A surface rich in arginine and lysine poses a chemical problem: its charges are well solvated by water, and a binder must compensate for any water it displaces. The site considered here, on the IS66 family insertion sequence element accessory protein TnpB from Alphaproteobacteria, combined such charges with nonpolar strand residues and the beginning of a helix. All structures and binding effects described here were computed, and none was tested by experiment.

Target sequence: MIGSSHKVRVMVATRPIDFRTGHNSLAAMVQNELRKDPFTGTIFVFRARKADRMKLLYWDGTGLVMVYKRLEAHNFIWPAVKDGLMTMNAAQFDALFAGLDWRRLRPLQVAAPQGAE

Starting minibinder, 93 residues: SKKKKFLKKMRDLVDKFEKRGGEEDPNVLAFLDVEDYEDAADDGEEMEDLVRKFLENAKEYEENFPGFLKAFKRLGLEDDYKDLKSFAEELLQ

A model of the two together, with the target as the first chain:
Amino acid sequence: MIGSSHKVRVMVATRPIDFRTGHNSLAAMVQNELRKDPFTGTIFVFRARKADRMKLLYWDGTGLVMVYKRLEAHNFIWPAVKDGLMTMNAAQFDALFAGLDWRRLRPLQVAAPQGAE
Amino acid sequence: SKKKKFLKKMRDLVDKFEKRGGEEDPNVLAFLDVEDYEDAADDGEEMEDLVRKFLENAKEYEENFPGFLKAFKRLGLEDDYKDLKSFAEELLQ
Repeated sequence: MIGSSHKVRVMVATRPIDFRTGHNSLAAMVQNELRKDPFTGTIFVFRARKADRMKLLYWDGTGLVMVYKRLEAHNFIWPAVKDGLMTMNAAQFDALFAGLDWRRLRPLQVAAPQGAE
Repeated sequence: SKKKKFLKKMRDLVDKFEKRGGEEDPNVLAFLDVEDYEDAADDGEEMEDLVRKFLENAKEYEENFPGFLKAFKRLGLEDDYKDLKSFAEELLQ
């Protein structure tokens, strides 16, 4: 279980997109608008204008997977709208996906053990 | 207006789908998210563009999601879906 090649990268598109789209259209958006490769296993996360809806797009090794989620009672906590993409670690993504406050998952800054950015 | 009539037909289908247990089909629910179309209409998108987008999206789901039409058939809504598509096609003529 050694090697950085096993790490899953999560990138959140910070600007809302038109959710009237399917697998191939989302992949084209990743390539053409985000300038990223949708076939590397990176999980791309998208939001609609309404903050209660999320789409994921990722290549799982055999196919392009799209996941849609709508929260029943509240909104996802989205990163601020700015420069296009925000990278998240796995713990932050798990919290975002669950509709929780992912911003509370950086508590390890009480000391500067890693020189975190 | 024809735009409001299209949106109402779409919302009626969504309501039936959800009432009949369609929550088991999250990709079909994503297709049926009428609020995306209503938001586009509120932003000034014209009826022809709304309808064209709907038909393009329908084609993509039918071609790329093997359970799509089966989900409508399972809930007895295949004809309702086909009627909505036919109405959309008429609006582009």

In the starting model, the binder's acidic helix 3 and its flanking loops faced target Arg20, Arg49 and Arg53. Helix 2 lay against target Tyr68, and helix 4 ran past target Arg20 to Ser25. Below, residues belong to the binder unless marked as the target's.

## Mutant 1: positions 53 and 60

Lys53→Gln + Glu60→Thr appeared to impair predicted binding. In helix 4, Lys53 had rested against target Arg20, while Glu60 had hydrogen-bonded to target Ser25 and the backbone of target Asn24 and Ser25. The mutant could not be placed reliably on the target. Loss of the carboxylate was a plausible cause, but the two changes were not separated. The starting design was kept.

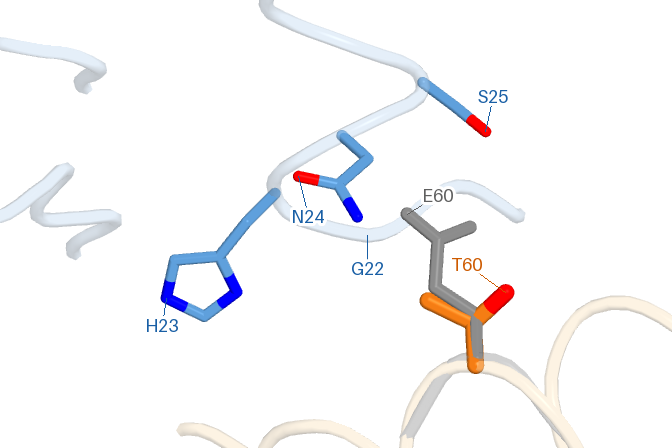
Glu60→Thr overlaid on the earlier pose near target Gly22 to Ser25, with the old side chain gray, the new one orange and target residues blue. Each close-up shows one of several predicted models, with close polar atoms joined by dashes; the description keeps to bonds found in a majority of the models.

## Mutant 2: position 61

Tyr61→Arg was likely a setback for modeled binding. The tyrosine, in helix 4, had lain against target Gly22, and with arginine no dependable complex emerged. Glycine leaves the backbone exposed, and a flat ring probably covered it better than a flexible, charged chain could. Tyrosine stayed.

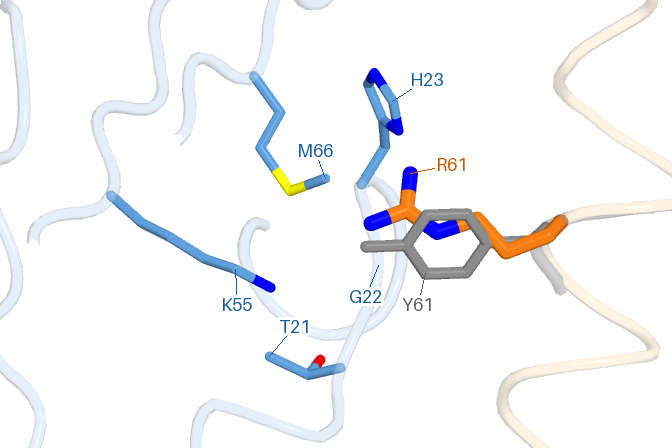
Tyr61→Arg overlaid on the earlier pose, with target Thr21, Gly22, His23, Lys55 and Met66.

## Mutant 3: positions 20 and 27

For Arg20→Lys + Asn27→Asp, the computed verdict was an impaired binder. The binder's own Arg20, in helix 1, had made no consistent contact, and Asn27, in helix 2, had only grazed target Met66. The mutant's placement was uncertain, and such sparse contacts explained little, although a charge beside methionine may have been unfavorable. Both changes were dropped.

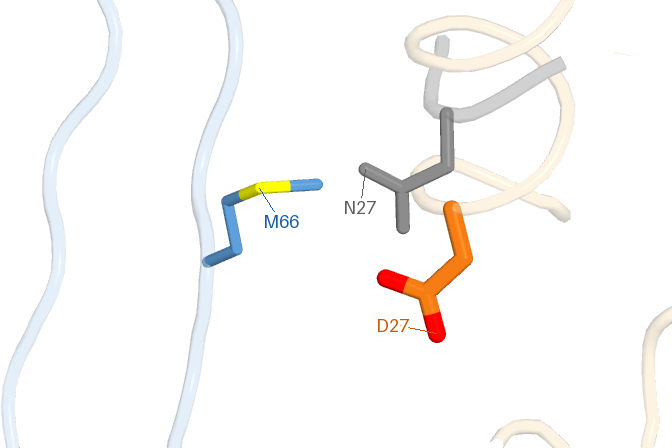
Asn27→Asp beside target Met66.

## Mutant 4: position 50

Per the model, Leu50→Val probably left recognition of the target intact. Both side chains merely brushed target Arg20 from helix 4, suggesting that this position contributed little. Elsewhere, the salt bridge from Asp39 to target Arg53 disappeared without evident cost. Leucine was retained.

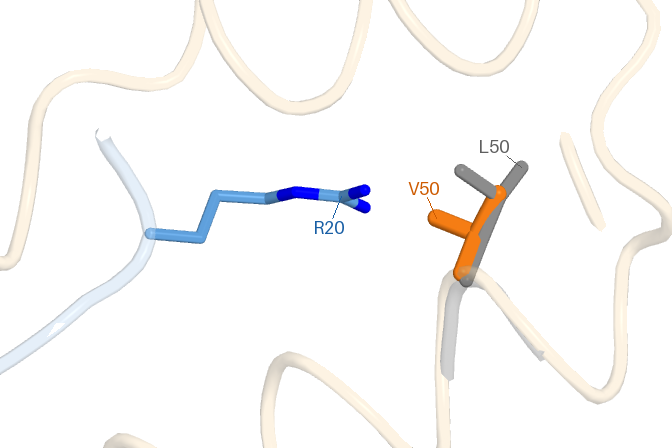
Leu50→Val beside target Arg20.

## Mutant 5: position 60

Under Glu60→Asn, predicted affinity moved downward. Glutamate had engaged the backbone of target Asn24 and Ser25, whereas the asparagine mutant found no well-defined position. Backbone NH groups at the start of a helix lack partners within it and attract negative charge, so a neutral amide was probably a poorer match. The starting design remained the best design so far.

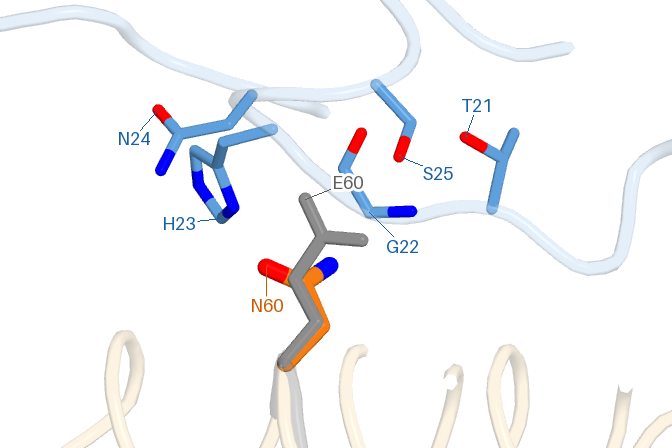
Glu60→Asn overlaid on the earlier pose, with target Thr21 to Ser25.

## Mutant 6: positions 36 and 39

Asp36→Thr + Asp39→Glu appeared to improve predicted binding. In helix 3, Asp36 had touched target Arg20 and formed a salt bridge with target Arg53. Threonine replaced that bridge with a hydrogen bond and fitted against target Asp18, Phe19 and Arg20. Glu39 preserved its predecessor's bridge to target Arg53 while shifting its packing from target Lys50 to Arg49. Elsewhere, Leu29 met target Tyr68, and Asp33 lost its hydrogen bond to that tyrosine.

Threonine's hydroxyl and methyl groups may have suited this partly nonpolar patch, though neither change could be credited alone. Both were carried forward.

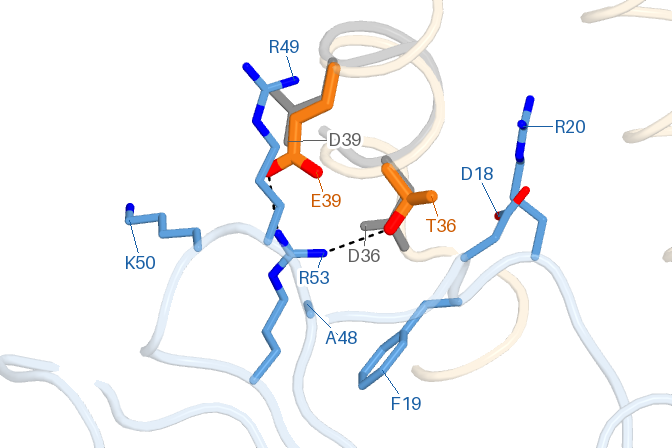
Asp36→Thr + Asp39→Glu among target Asp18, Phe19, Arg20, Arg49, Lys50 and Arg53.

## Mutant 7: positions 27 and 61

Asn27→Gln + Tyr61→Phe was likely an improvement in modeled binding. Where asparagine had scarcely reached target Met66, the longer glutamine lay against it and hydrogen-bonded to target His23. Phe61 gave up tyrosine's contact with target Thr21, including a hydrogen bond to its backbone, but kept target Gly22 and Met66 and added target His23.

Ala30 also met target Met66, Asn57 hydrogen-bonded to the backbone of target Gly22, and Asp33 regained its bond to target Tyr68. Closer packing around the methionine may have explained the joint gain. Both changes entered the best design so far.

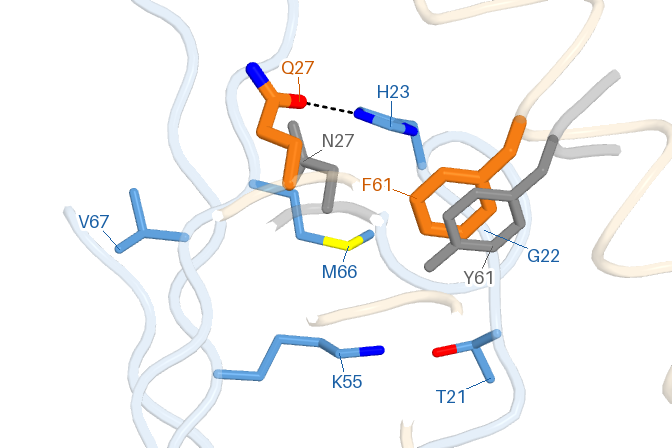
Asn27→Gln + Tyr61→Phe with target Thr21, Gly22, His23, Lys55, Met66 and Val67.

## Mutant 8: position 60

For Glu60→Asp, the computed verdict was an improved binder. Glutamate had bonded to target Ser25 and the backbone of target His23 through Ser25. Aspartate concentrated on the backbone of target His23 and Asn24 and on the histidine side chain.

Meanwhile Pro26 settled against target Val67 and formed a backbone-to-backbone hydrogen bond with target Tyr68, although Gln27 released target His23 and Met66, and Phe61 left target Gly22. Since the similarly sized asparagine had fared poorly in an earlier background, the benefit probably required negative charge as well as shorter reach. Aspartate was adopted.

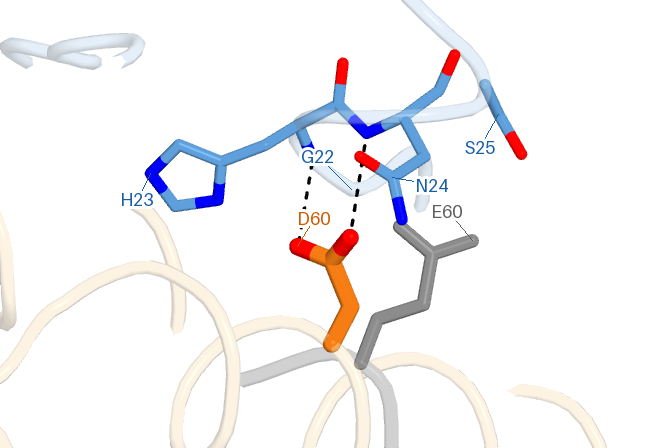
Glu60→Asp with target Gly22, His23, Asn24 and Ser25.

## Mutant 9: positions 26 and 33

Per the model, Pro26→Val + Asp33→Phe probably impaired recognition severely. Pro26 had held helix 2 against target Val67 and Tyr68. Asp33, in the following loop, had touched target Phe19, paired with target Arg53 and hydrogen-bonded to target Tyr68. No credible complex was obtained. Phenylalanine could supply neither polar interaction, though losing proline may also have mattered. The pair was discarded.

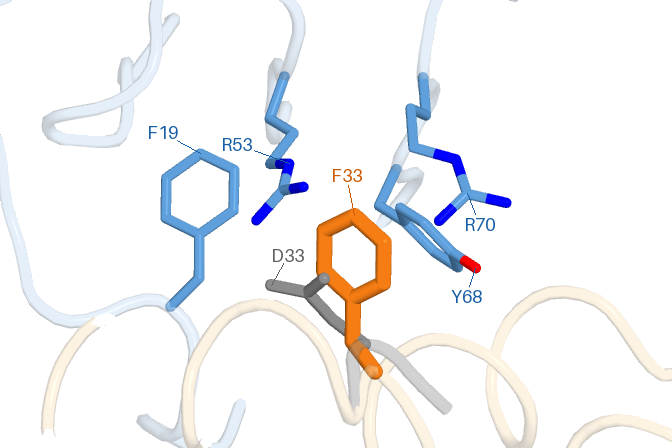
Asp33→Phe with target Phe19, Arg53, Tyr68 and Arg70.

## Mutant 10: positions 37 and 61

Under Tyr37→Trp + Phe61→Glu, predicted affinity fell sharply. Tyr37, in helix 3, had leaned on target Arg20, and Phe61 on target His23 and Met66. The mutant's binding mode was unresolved. As with arginine earlier, a charged group at position 61 probably substituted poorly for a ring, but tryptophan's bulk could have contributed. Neither change was kept.

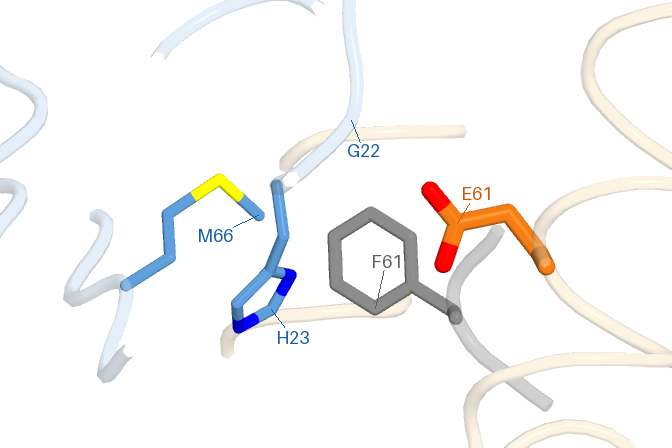
Phe61→Glu with target Gly22, His23 and Met66.

## Mutant 11: positions 29 and 39

Leu29→Ile + Glu39→Gln appeared to weaken predicted binding greatly. Isoleucine, like leucine, touched target Tyr68, but Gln39 lost the salt bridge to target Arg53 and lay against target Arg49 instead. In helix 2, Pro26 lost its hold on target Val67 and Tyr68 and Ala30 left target Met66, although Gln27 gained a hydrogen bond to that methionine's backbone. The missing charge, a β-branched residue disturbing the helix, or both could have been responsible. The mutant was set aside.

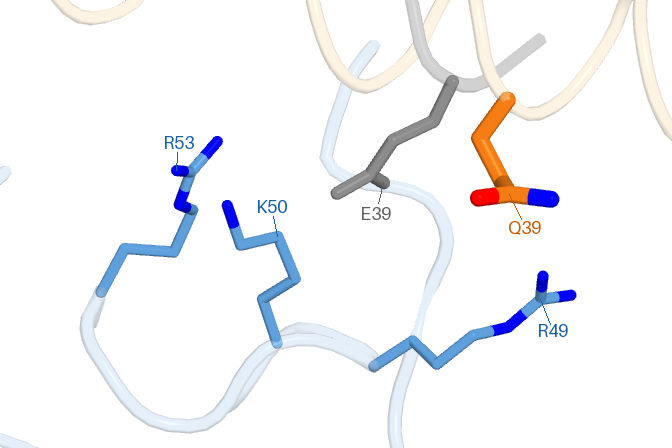
Glu39→Gln with target Arg49, Lys50 and Arg53.

## Mutant 12: position 57

Asn57→Lys was likely a major setback for modeled binding. From helix 4, asparagine had only skimmed target Arg20, Thr21 and Gly22, yet the lysine mutant had no reliable placement. A longer, positive side chain may have crowded this loop or been repelled by its arginine. Asparagine stayed.

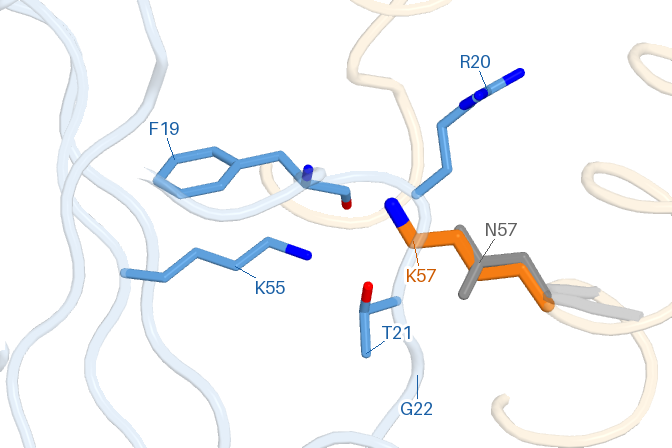
Asn57→Lys overlaid on the earlier pose, with target Phe19 to Gly22 and Lys55.

## Mutant 13: position 64

For Asn64→Leu, the computed verdict was a greatly impaired binder. Asn64, in helix 4, had rested on target His23, and with leucine the complex became uncertain. A polar amide may have suited the histidine better, but that contact did not readily explain so large a loss. The change was rejected.

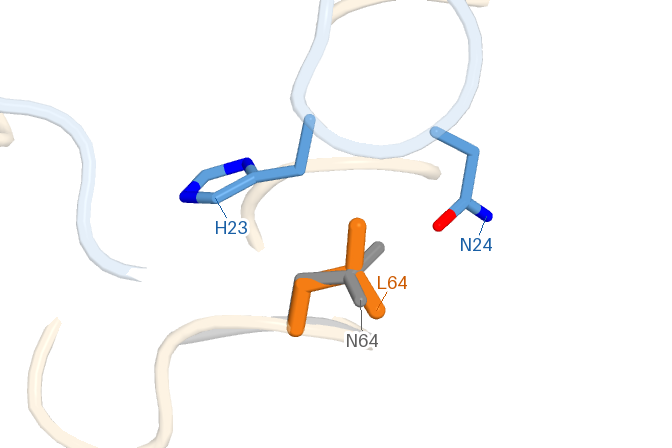
Asn64→Leu overlaid on the earlier pose, with target His23 and Asn24.

## Mutant 14: positions 45 and 53

Per the model, Glu45→Arg + Lys53→Trp probably did severe harm to recognition. Both original residues had engaged target Arg20, Glu45 through a salt bridge from a loop and Lys53 through packing. The mutant adopted no convincing arrangement. Charge reversal presumably turned attraction into repulsion, and tryptophan may have added crowding. Neither change was carried forward.

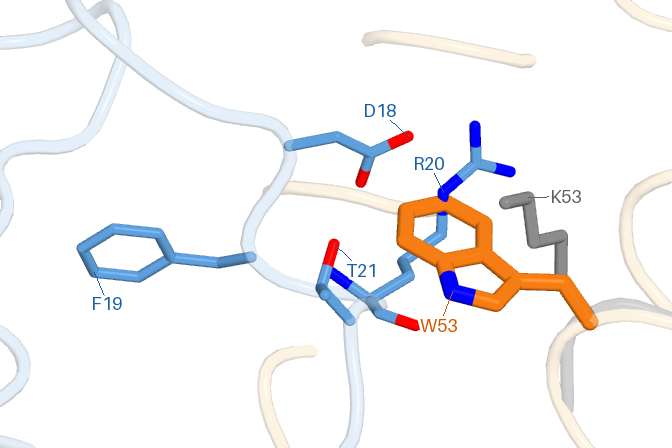
Lys53→Trp overlaid on the earlier pose, with target Asp18 to Thr21.

## Mutant 15: position 33

Under Asp33→Leu, predicted affinity dropped steeply. Leucine roughly resembles aspartate in shape, but could reproduce neither its salt bridge to target Arg53 nor its hydrogen bond to target Tyr68, and no trustworthy complex resulted. This isolated change suggested that removing the carboxylate could also have sufficed to harm mutant 9. Aspartate was retained.

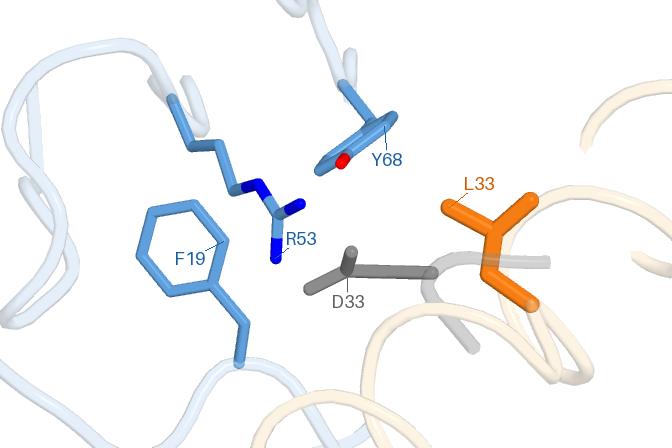
Asp33→Leu with target Phe19, Arg53 and Tyr68.

## Mutant 16: position 27

Gln27→Glu appeared to impair predicted binding severely. In the best design so far, glutamine lay against target Val65, whereas glutamate only grazed target Met66. Pro26 lost its contacts with target Val67 and Tyr68, although Phe61 regained target Gly22. Because the two side chains are nearly equal in size, the likely cause was the cost of placing a charge against a nonpolar strand. Glutamine stayed.

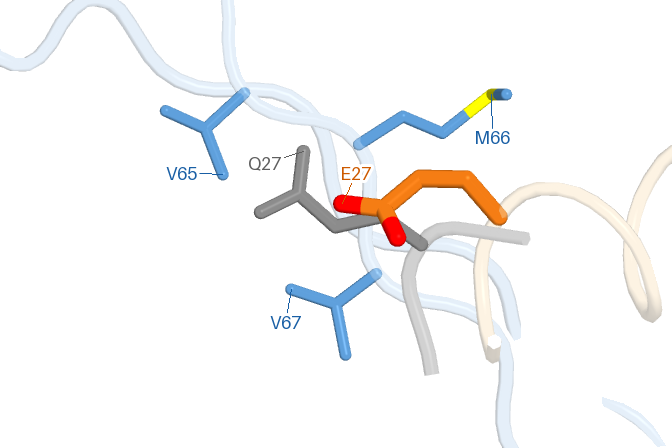
Gln27→Glu with target Val65, Met66 and Val67.

## Mutant 17: positions 29 and 65

Leu29→Met + Phe65→Tyr was likely an improvement in modeled binding. Methionine lay against target Tyr68 as leucine had, and loop position 65 made no lasting target contact before or after. Elsewhere, Glu23 gained a salt bridge to target Arg70. Flexible methionine may have allowed a small adjustment, but the contacts did not reveal which change helped. Both were kept.

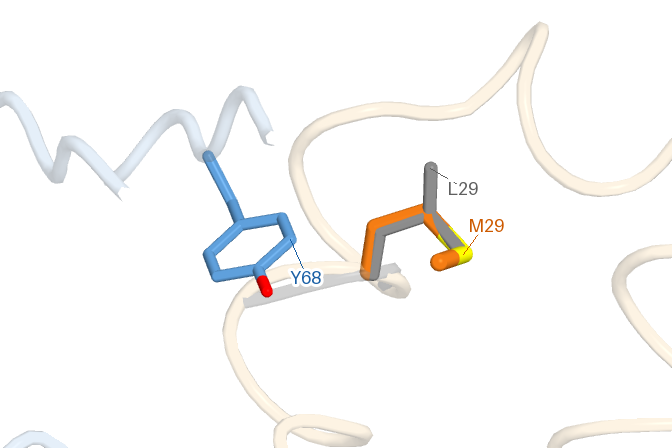
Leu29→Met beside target Tyr68.

## The resulting design

Mutant 17 was the best design overall and was predicted to bind far better than the start. It carried Asn27→Gln + Leu29→Met + Asp36→Thr + Asp39→Glu + Glu60→Asp + Tyr61→Phe + Phe65→Tyr.

Final sequence: SKKKKFLKKMRDLVDKFEKRGGEEDPQVMAFLDVETYEEAADDGEEMEDLVRKFLENAKDFEENYPGFLKAFKRLGLEDDYKDLKSFAEELLQ

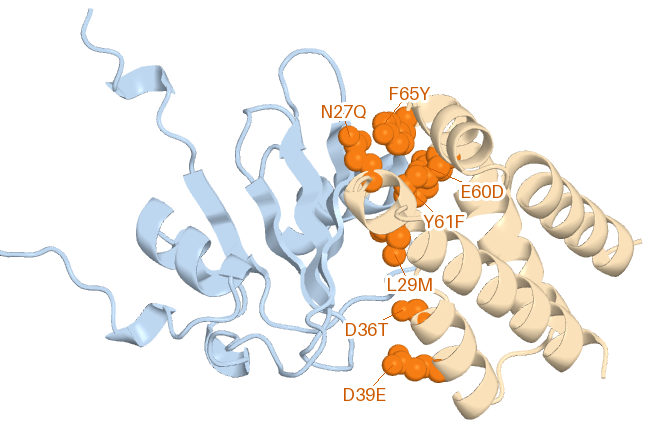
The whole final complex, with the target pale blue, the binder pale orange and side chains that differ from the start as orange spheres.

The predictions favored carboxylates with specific partners. The clearest were Asp33, facing target Arg53 and Tyr68, and the short Asp60, at the start of the target helix. Glu35, Glu39, Asp43 and Glu45 matched the basic patch of target Arg20, Arg49, Lys50 and Arg53, while Glu18 and Glu23 met target Arg70, though their individual contributions were not isolated.

Between these charges, the predictions favored neutral residues: Pro26, Gln27, Met29 and Ala30 along target Val65 to Tyr68, Thr36 beside target Phe19, an aromatic ring at position 61 against target His23 and Met66, and small amides at positions 57 and 64. They disfavored nonpolar replacements at 33 or 64, a neutral residue at 60, an acid at 27, a charge at 61, and added positive charge near target Arg20.